Researcher: The target is an addiction module component from Streptomyces: MLDRQAEPSHDEEHRMSTDPVGRFLTALDPEHREAIGARPRQEQERLAAAWERELEADDELDTLDELSPPAAEAEAARRVLNRETD

The starting binder is this nanobody: QWQLVESGGGLVQAGGSLRLSCTASGFTVSIAIMGWYRQTAGNEREWVAFILKSGSTVYADSVKGRFTISRDNAKNTVYLQMNSLKPEDTAVYYCAASTKEGGISHSYWGQGTPVTVSS

In silico complex, binder last:
Amino acid sequence: MLDRQAEPSHDEEHRMSTDPVGRFLTALDPEHREAIGARPRQEQERLAAAWERELEADDELDTLDELSPPAAEAEAARRVLNRETD
Amino acid sequence: QWQLVESGGGLVQAGGSLRLSCTASGFTVSIAIMGWYRQTAGNEREWVAFILKSGSTVYADSVKGRFTISRDNAKNTVYLQMNSLKPEDTAVYYCAASTKEGGISHSYWGQGTPVTVSS
């Protein structure tokens, strides 16, 4: 009956900035953003997940988030990276 | 009763330094997250630096390496040391404090101290 039509590339739709990796990388200072951004995507995803848990679980960061979400995000990112050296 | 009083603002040449102070009365600075915002013409208030109850500090990228926040619990005062000032740092600087107890946030604000950096 009919040929299967050519399928477009699927990978580009998955790069939308709504995922937490993009938000996490933005919270890092430029030096760490470059270093972490060069790692395998799965490692970036693991760190971003830890970052989200840090933001959700800590009362002090929750208080800071009400004053300044970007400040809370930056501090959470710093804490996640510090634990990686343990 | 609860007050934050800023001081140390003024006019300074680009490349210069200025030290802002924020003295609290009615509460102890060590029980709060303390920090500084600034507001430029154009109605944007942006965060500058915070010091957490633990003593950890957080800086906006635009001031990192140039500004230092510190706390003196004995004087109930938070400082912002501003070095290598640029015209873009011109703003009204506000001291702020926030606590959270039982899930309820309490926030306090200063009246602001103007800083002008001339070229």
């Amino acid at each position: 009956m009919l040929d299967r039509q050519a399928e477009p590339s699927h990978d580009e739709e998955h790069r939308m900035s709504t995922d937490p990796v993009g938000r996490f990388l933005t919270a890092l200072d430029p030096e760490h953003r470059e270093a972490i951004g060069a790692r395998p995507r799965q490692e970036q995803e693991r760190l971003a997940a830890a970052w989200e848990r840090e933001l959700e679980a800590d009362d002090e960061l929750d208080t800071l988030d009400e004053l300044s979400p970007p400040a809370a995000e930056a501090e959470a990112a710093r804490r996640v990276l510090n634990r990686e050296t343990d | 009763q609860w007050q934050l009083v800023e001081s140390g603002g003024g006019l300074v040449q680009a490349g210069g330094s200025l030290r802002l102070s924020c003295t609290a009365s009615g509460f102890t600075v060590s029980i709060a997250i303390m920090g500084w915002y600034r507001q430029t013409a154009g109605n944007e208030r942006e965060w500058v630096a915070f010091i957490l109850k633990s003593g950890s500090t957080v800086y906006a990228d635009s001031v990192k390496g140039r500004f230092t926040i510190s706390r003196d619990n004995a004087k109930n005062t938070v400082y912002l040391q501003m070095n290598s000032l640029k015209p873009e740092d011109t703003a009204v600087y506000y001291c702020a404090a926030s606590t959270k107890e039982g899930g309820i946030s309490h926030s306090y604000w200063g009246q602001g101290t103007p800083v002008t950096v001339s070229s």

Modeller: Every structure and every effect on binding here is a computed judgment from a predicted interface, not a measurement.

Researcher: With each chain numbered sequentially, the first change is K100V. The binder's Lys100, in CDR3, forms a salt bridge with target Asp62. What happens?

Modeller: The candidate ranks about level with the start, which remains the baseline. Val100 rests against target Thr63, so that packing may offset the lost charge pair.

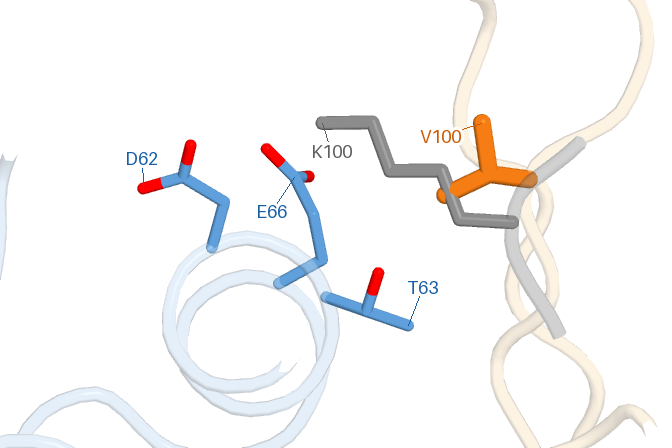
K100V, with the old side chain in gray, the new one in orange, and target Asp62, Thr63 and Glu66 in blue. These views use one predicted model apiece and draw its polar contacts as dashes; a bond that most other predictions lack is treated as absent in the text.

Researcher: What about I33L, F50L and K53S? In CDR1, Ile33 contacts target Glu60, Thr63 and Leu64. In CDR2, Phe50 covers target Leu64, Leu67, Ser68 and Ala71, and Lys53 makes a backbone hydrogen bond to target Glu60.

Modeller: The calculation disfavors this set. The binder cannot be placed reliably, so there are no new contacts to read, and no single change can be blamed.

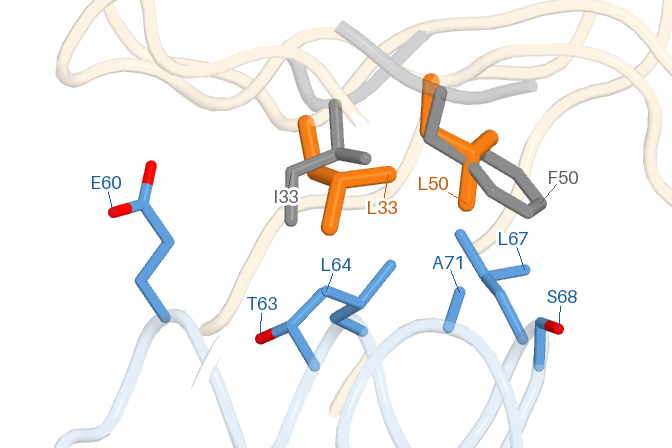
I33L and F50L beside target Glu60, Thr63, Leu64, Leu67, Ser68 and Ala71.

Researcher: F50M swaps that same ring for a flexible chain, while T57R replaces a CDR2 threonine that grazes target Glu75.

Modeller: This ranks lower, again without a dependable binding geometry. Losing the flat aromatic surface may be the cause, though the arginine could contribute.

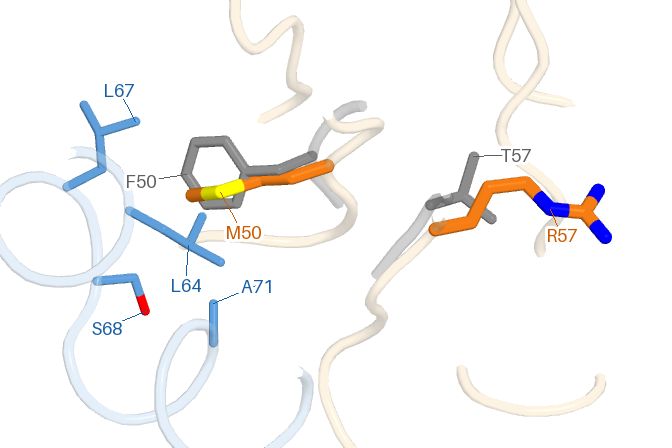
F50M and T57R with target Leu64, Leu67, Ser68 and Ala71.

Researcher: And F50Y, S56K and S98T? Besides the ring at 50, these alter Ser56 in CDR2, which skims target Glu75, and Ser98 in CDR3, which lies against target Leu67.

Modeller: The ranking hardly moves, and the baseline stays. Tyr50 and Thr98 keep their predecessors' contacts, while Lys56 approaches the like charge of target Arg78. In the framework, Trp47 gains a hydrogen bond to target Ser68 and Tyr37 loses its bond to the backbone of target Leu67. Tyrosine seems able to stand in for phenylalanine.

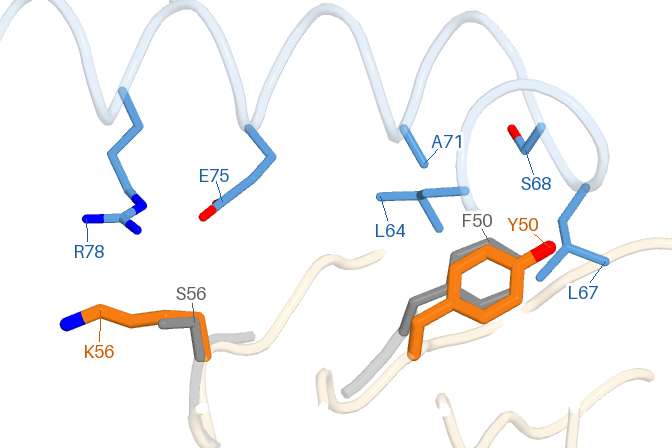
F50Y and S56K with target Leu64, Leu67, Ser68, Ala71, Glu75 and Arg78.

Researcher: Next, F50L is paired with L52Y. Leu52, also in CDR2, sits against target Glu60 and Glu75.

Modeller: The candidate ranks far lower, and its position on the target is too uncertain to interpret. Removing a ring at 50 and adding bulk at 52 could both spoil the fit.

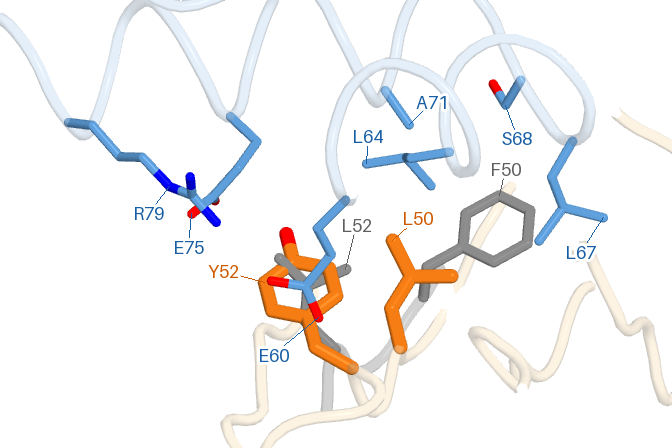
L52Y and F50L among target Glu60, Leu64, Leu67, Ala71, Glu75 and Arg79.

Researcher: How do S54Y, A97M and S98G fare? Ser54 in CDR2 brushes target Glu60, Ala97 in CDR3 has no lasting target contact, and Ser98 leans on target Leu67.

Modeller: The modelled interaction gets stronger, and all three enter the baseline. Their own contacts are faint: Tyr54 with target Glu60, Met97 with target Leu67, and Gly98 with target Thr63 and Leu67. However, the binder's Ile33 now reaches that leucine too. Removing the side chain at 98 may let the target helix settle closer, although this candidate doesn't isolate that effect.

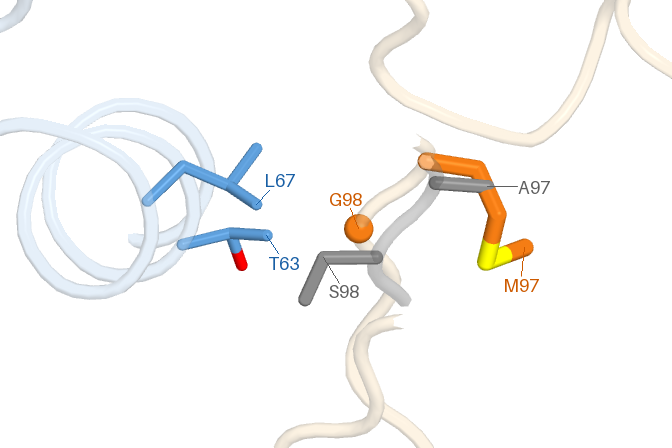
S98G and A97M near target Thr63 and Leu67.

Researcher: I33V shortens the isoleucine that now spans target Glu60, Thr63, Leu64 and Leu67. It comes with T99V, at a CDR3 position just grazing target Thr63.

Modeller: There is little difference in rank, so neither is kept. Val33 gives up target Glu60 but holds the rest, and Val99 stays peripheral. A smaller beta-branched side chain apparently preserves the packing that matters.

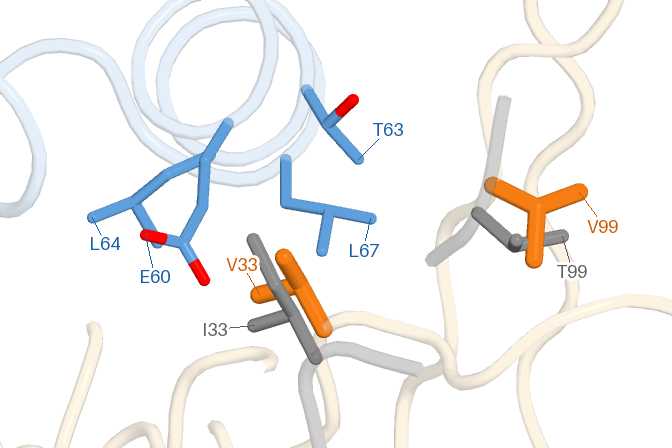
I33V and T99V with target Glu60, Thr63, Leu64 and Leu67.

Researcher: Suppose that isoleucine takes I33L, and G98A adds a methyl where the glycine skims target Thr63 and Leu67.

Modeller: That pair is disfavored. Leu33 retains only target Thr63 and Leu64, while the binder's Ala98 and Tyr37 pack against target Leu67. Leucine's different branching may fit less well, or the added methyl may hold the helix away from position 33.

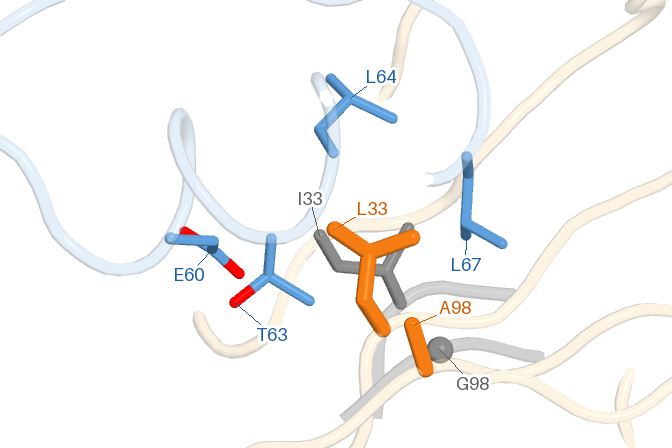
I33L and G98A beside target Glu60, Thr63, Leu64 and Leu67.

Researcher: What of F50V with Y54I? Phe50 still covers target Leu64, Leu67, Ser68 and Ala71, and Tyr54 scarcely meets target Glu60.

Modeller: The modelled interaction weakens. Val50 reaches only target Leu64, and Ile54 remains marginal. Elsewhere, binder Tyr37 packs against target Leu67, Lys100 pairs with target Asp59, and Ser105 hydrogen-bonds to target Asp62. Those gains probably cannot replace the ring's broad nonpolar coverage.

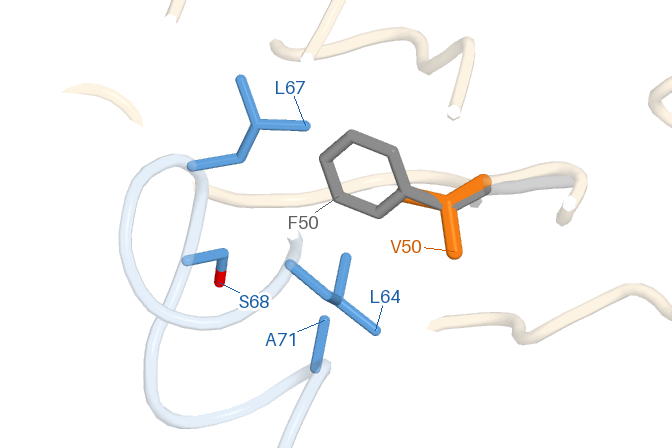
F50V facing target Leu64, Leu67, Ser68 and Ala71.

Researcher: Y54S on its own restores serine where the tyrosine brushes target Glu60. Does that matter?

Modeller: It ranks higher and becomes the baseline, keeping Met97 and Gly98. Ser54 also just brushes the glutamate, while framework Asp61 gains a salt bridge with target Arg33. The local contacts don't explain the improvement, but it suggests that the earlier gain came from the CDR3 changes rather than from Tyr54.

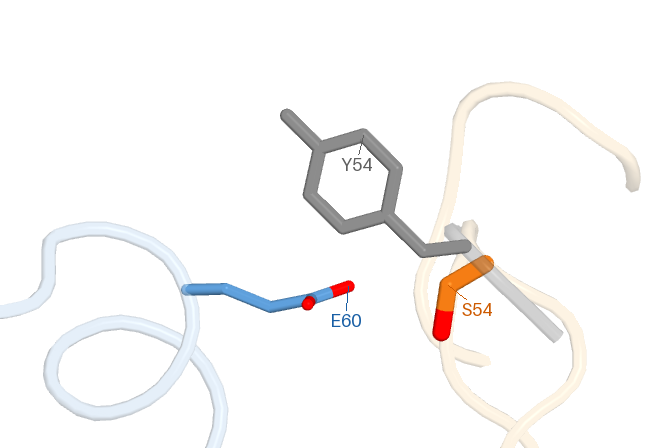
Y54S next to target Glu60.

Researcher: And F50Y alone, adding a hydroxyl to the ring over target Leu64, Leu67, Ser68 and Ala71?

Modeller: The calculation is about indifferent, so Phe50 stays. Tyr50 keeps that patch apart from target Ser68. Binder Trp47 picks up target Ala74, Lys100 meets target Asp59, and Ser105 hydrogen-bonds to target Thr63, but Tyr37 loses its bond to the target backbone. The ring seems to matter more than the hydroxyl.

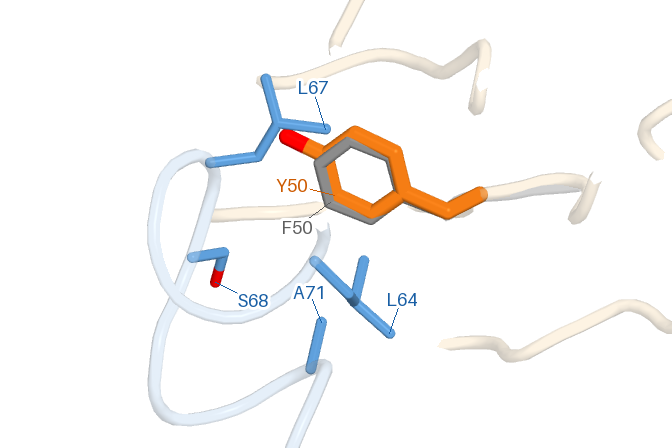
F50Y against target Leu64, Leu67, Ser68 and Ala71.

Researcher: Consider I33W and S105Q. Ile33 lies across target Glu60, Thr63, Leu64 and Leu67, while Ser105 in CDR3 lightly touches target Thr63 and Glu66.

Modeller: The modelled interaction gets much weaker. Trp33 contacts only target Leu67, and the binder's Tyr37, Trp47 and Phe50 all lose interactions. Gln105 hydrogen-bonds to target Glu66 and meets Leu67, and binder Ser54 and Lys100 add hydrogen bonds too. The indole is probably too bulky for this spot, shifting the interface in a way polar contacts can't repay.

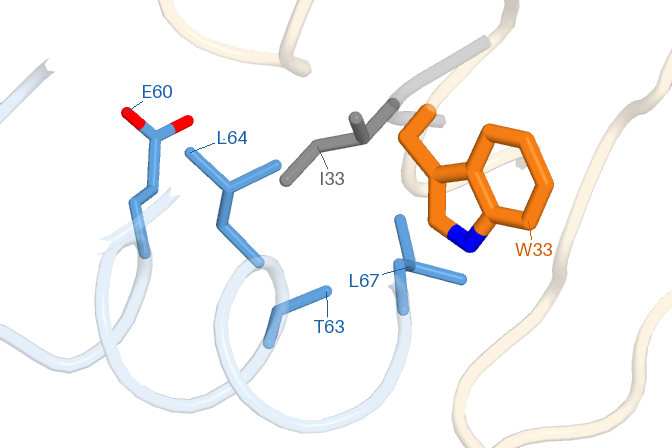
I33W with target Glu60, Thr63, Leu64 and Leu67.

Researcher: I33M puts an unbranched chain on the same patch, and K53N alters the residue whose backbone bonds to target Glu60.

Modeller: It ranks lower, even though Met33 and Asn53 preserve those contacts. Binder Tyr37 and Ser54 gain hydrogen bonds, but Val58 leaves target Ala74 and binder Asp61 loses its salt bridge to target Arg33. A shift in how the binder sits may be responsible; the contacts at the changed positions offer no explanation.

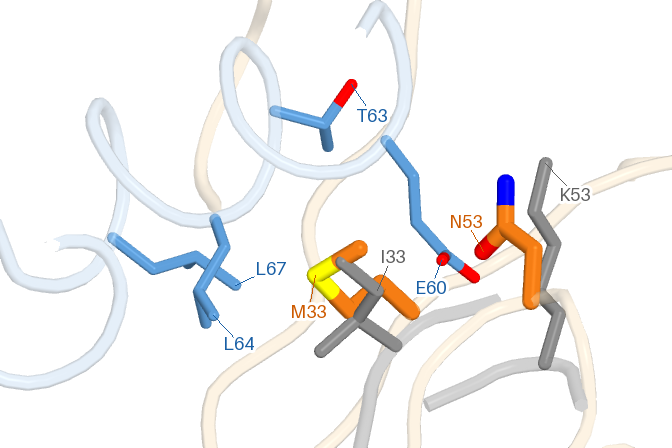
I33M and K53N near target Glu60, Thr63, Leu64 and Leu67.

Researcher: What does L52F do? In this baseline, Leu52 touches target Glu60, Leu64 and Glu75.

Modeller: The calculation disfavors it. Phe52 keeps those neighbors and adds target Leu61, yet binder Val58 loses target Ala74. Framework Asp61 also trades its pairing with target Arg33 for a place beside the like-charged target Asp29. The larger side chain may tilt the binder, gaining contact locally at a cost farther away.

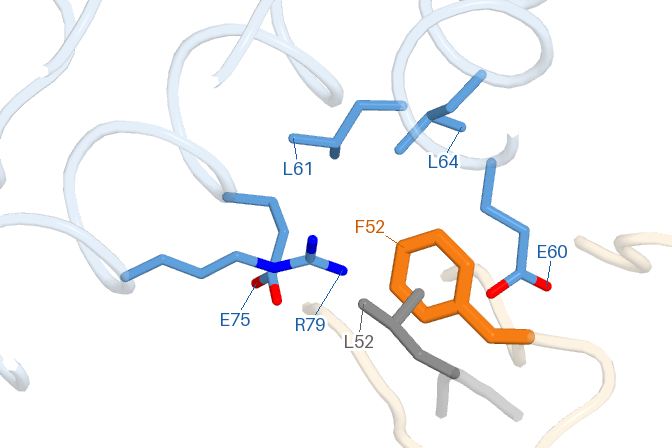
L52F among target Glu60, Leu61, Leu64, Glu75 and Arg79.

Researcher: Now I33W is combined with T57K, replacing the isoleucine on the target's Glu60 to Leu67 stretch and the threonine that grazes target Glu75.

Modeller: This ranks far below the baseline. Trp33 again keeps only target Leu67. Lys57 makes a backbone hydrogen bond to target Arg78, and binder Ser54 and Ser56 bond to target Glu60 and Glu75 respectively, but framework Lys64 loses its salt bridge with target Asp29. Tryptophan is the likely culprit, since it fares poorly with either partner change.

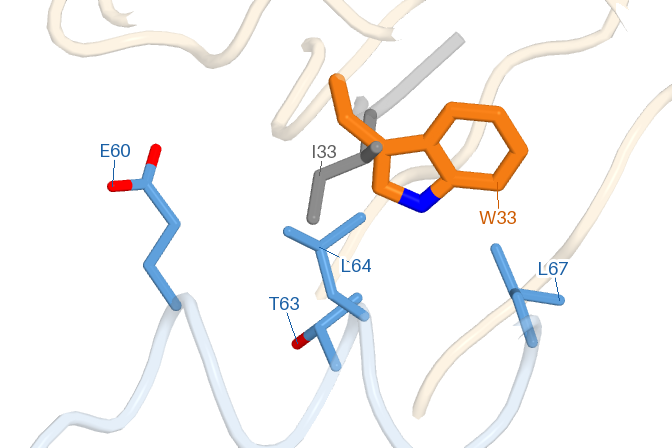
I33W beside target Glu60, Thr63, Leu64 and Leu67.

Researcher: How about V58I, G98A and S107I? Val58 in CDR2 rests on target Ala74 and Glu75. In CDR3, Gly98 skims target Thr63 and Leu67, and Ser107 just reaches that leucine.

Modeller: Together they weaken the modelled interaction. Ala98 and Ile107 both press on target Leu67, but Ile58 loses target Ala74, Trp47 loses target Pro70, and the salt bridges from binder Asp61 and Lys64 disappear. The added bulk may push the surfaces apart. G98A has now appeared in two disfavored candidates, though never alone.

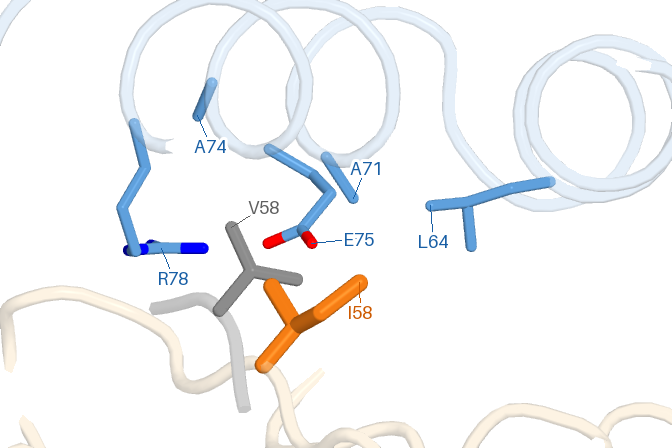
V58I with target Leu64, Ala71, Ala74, Glu75 and Arg78.

Researcher: And F50Y with S105N? Phe50 sits over target Leu64, Leu67, Ser68 and Ala71, and Ser105 has only glancing contact with target Thr63 and Glu66.

Modeller: The calculation favors this pair, and it becomes the baseline. Tyr50 covers the same patch, while Asn105 hydrogen-bonds to target Asp62, Thr63 and Glu66 and packs against the threonine and glutamate. Binder Trp47 also gains target Ala74, and Lys100 gains target Asp59. Because F50Y alone is neutral, the gain points to Asn105, at least alongside Tyr50. Its amide can both donate and accept hydrogen bonds, which likely suits this polar stretch.

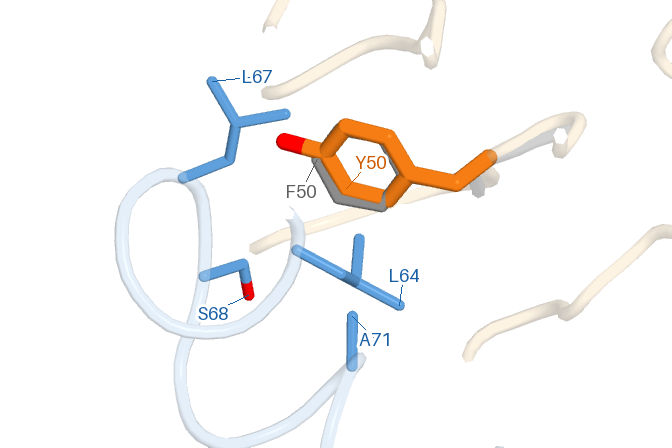
F50Y over target Leu64, Leu67, Ser68 and Ala71.

Researcher: Which design is best overall?

Modeller: That one, carrying F50Y, A97M, S98G and S105N. It ranks far higher than the start, with moderate confidence in its predicted interface. Its sequence is: QWQLVESGGGLVQAGGSLRLSCTASGFTVSIAIMGWYRQTAGNEREWVAYILKSGSTVYADSVKGRFTISRDNAKNTVYLQMNSLKPEDTAVYYCAMGTKEGGINHSYWGQGTPVTVSS

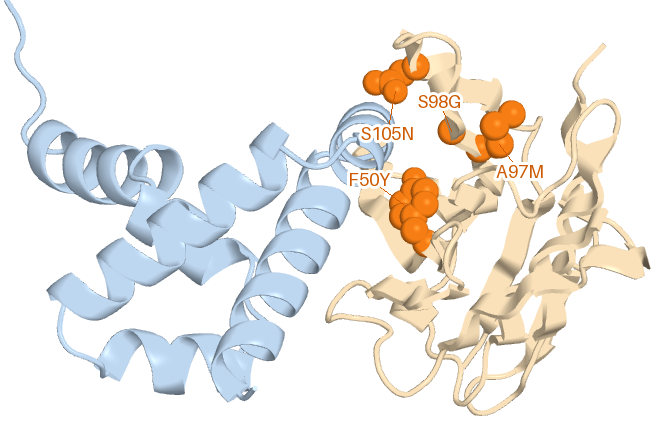
The whole final complex, with the target in pale blue, the binder in pale orange, and side chains that differ from the start as orange spheres.

Researcher: So what does this target want from a binder?

Modeller: The predictions favor closely fitted nonpolar packing around the target's helical Leu64 and Leu67. On the binder, that means isoleucine or valine at 33 and phenylalanine or tyrosine at 50, supported by Trp47, Leu52 and Val58. Gly98 with Met97 is favored beside the helix, as is serine over tyrosine at 54.

Around that core, they favor polar partners for the target's acidic residues, especially Asn105 facing target Asp62, Thr63 and Glu66. The binder's Lys53 backbone bonds to target Glu60, its Lys64 pairs with target Asp29, and its Lys100 pairs with target Asp62, although valine is tolerated at 100.

They argue against tryptophan at 33, aromatic rings at 52 and non-aromatic residues at 50, and more tentatively against leucine or methionine at 33 and alanine at 98. Most of that evidence comes from combined changes, but extra hydrogen bonds at the edge repeatedly fail to make up for lost packing at the center.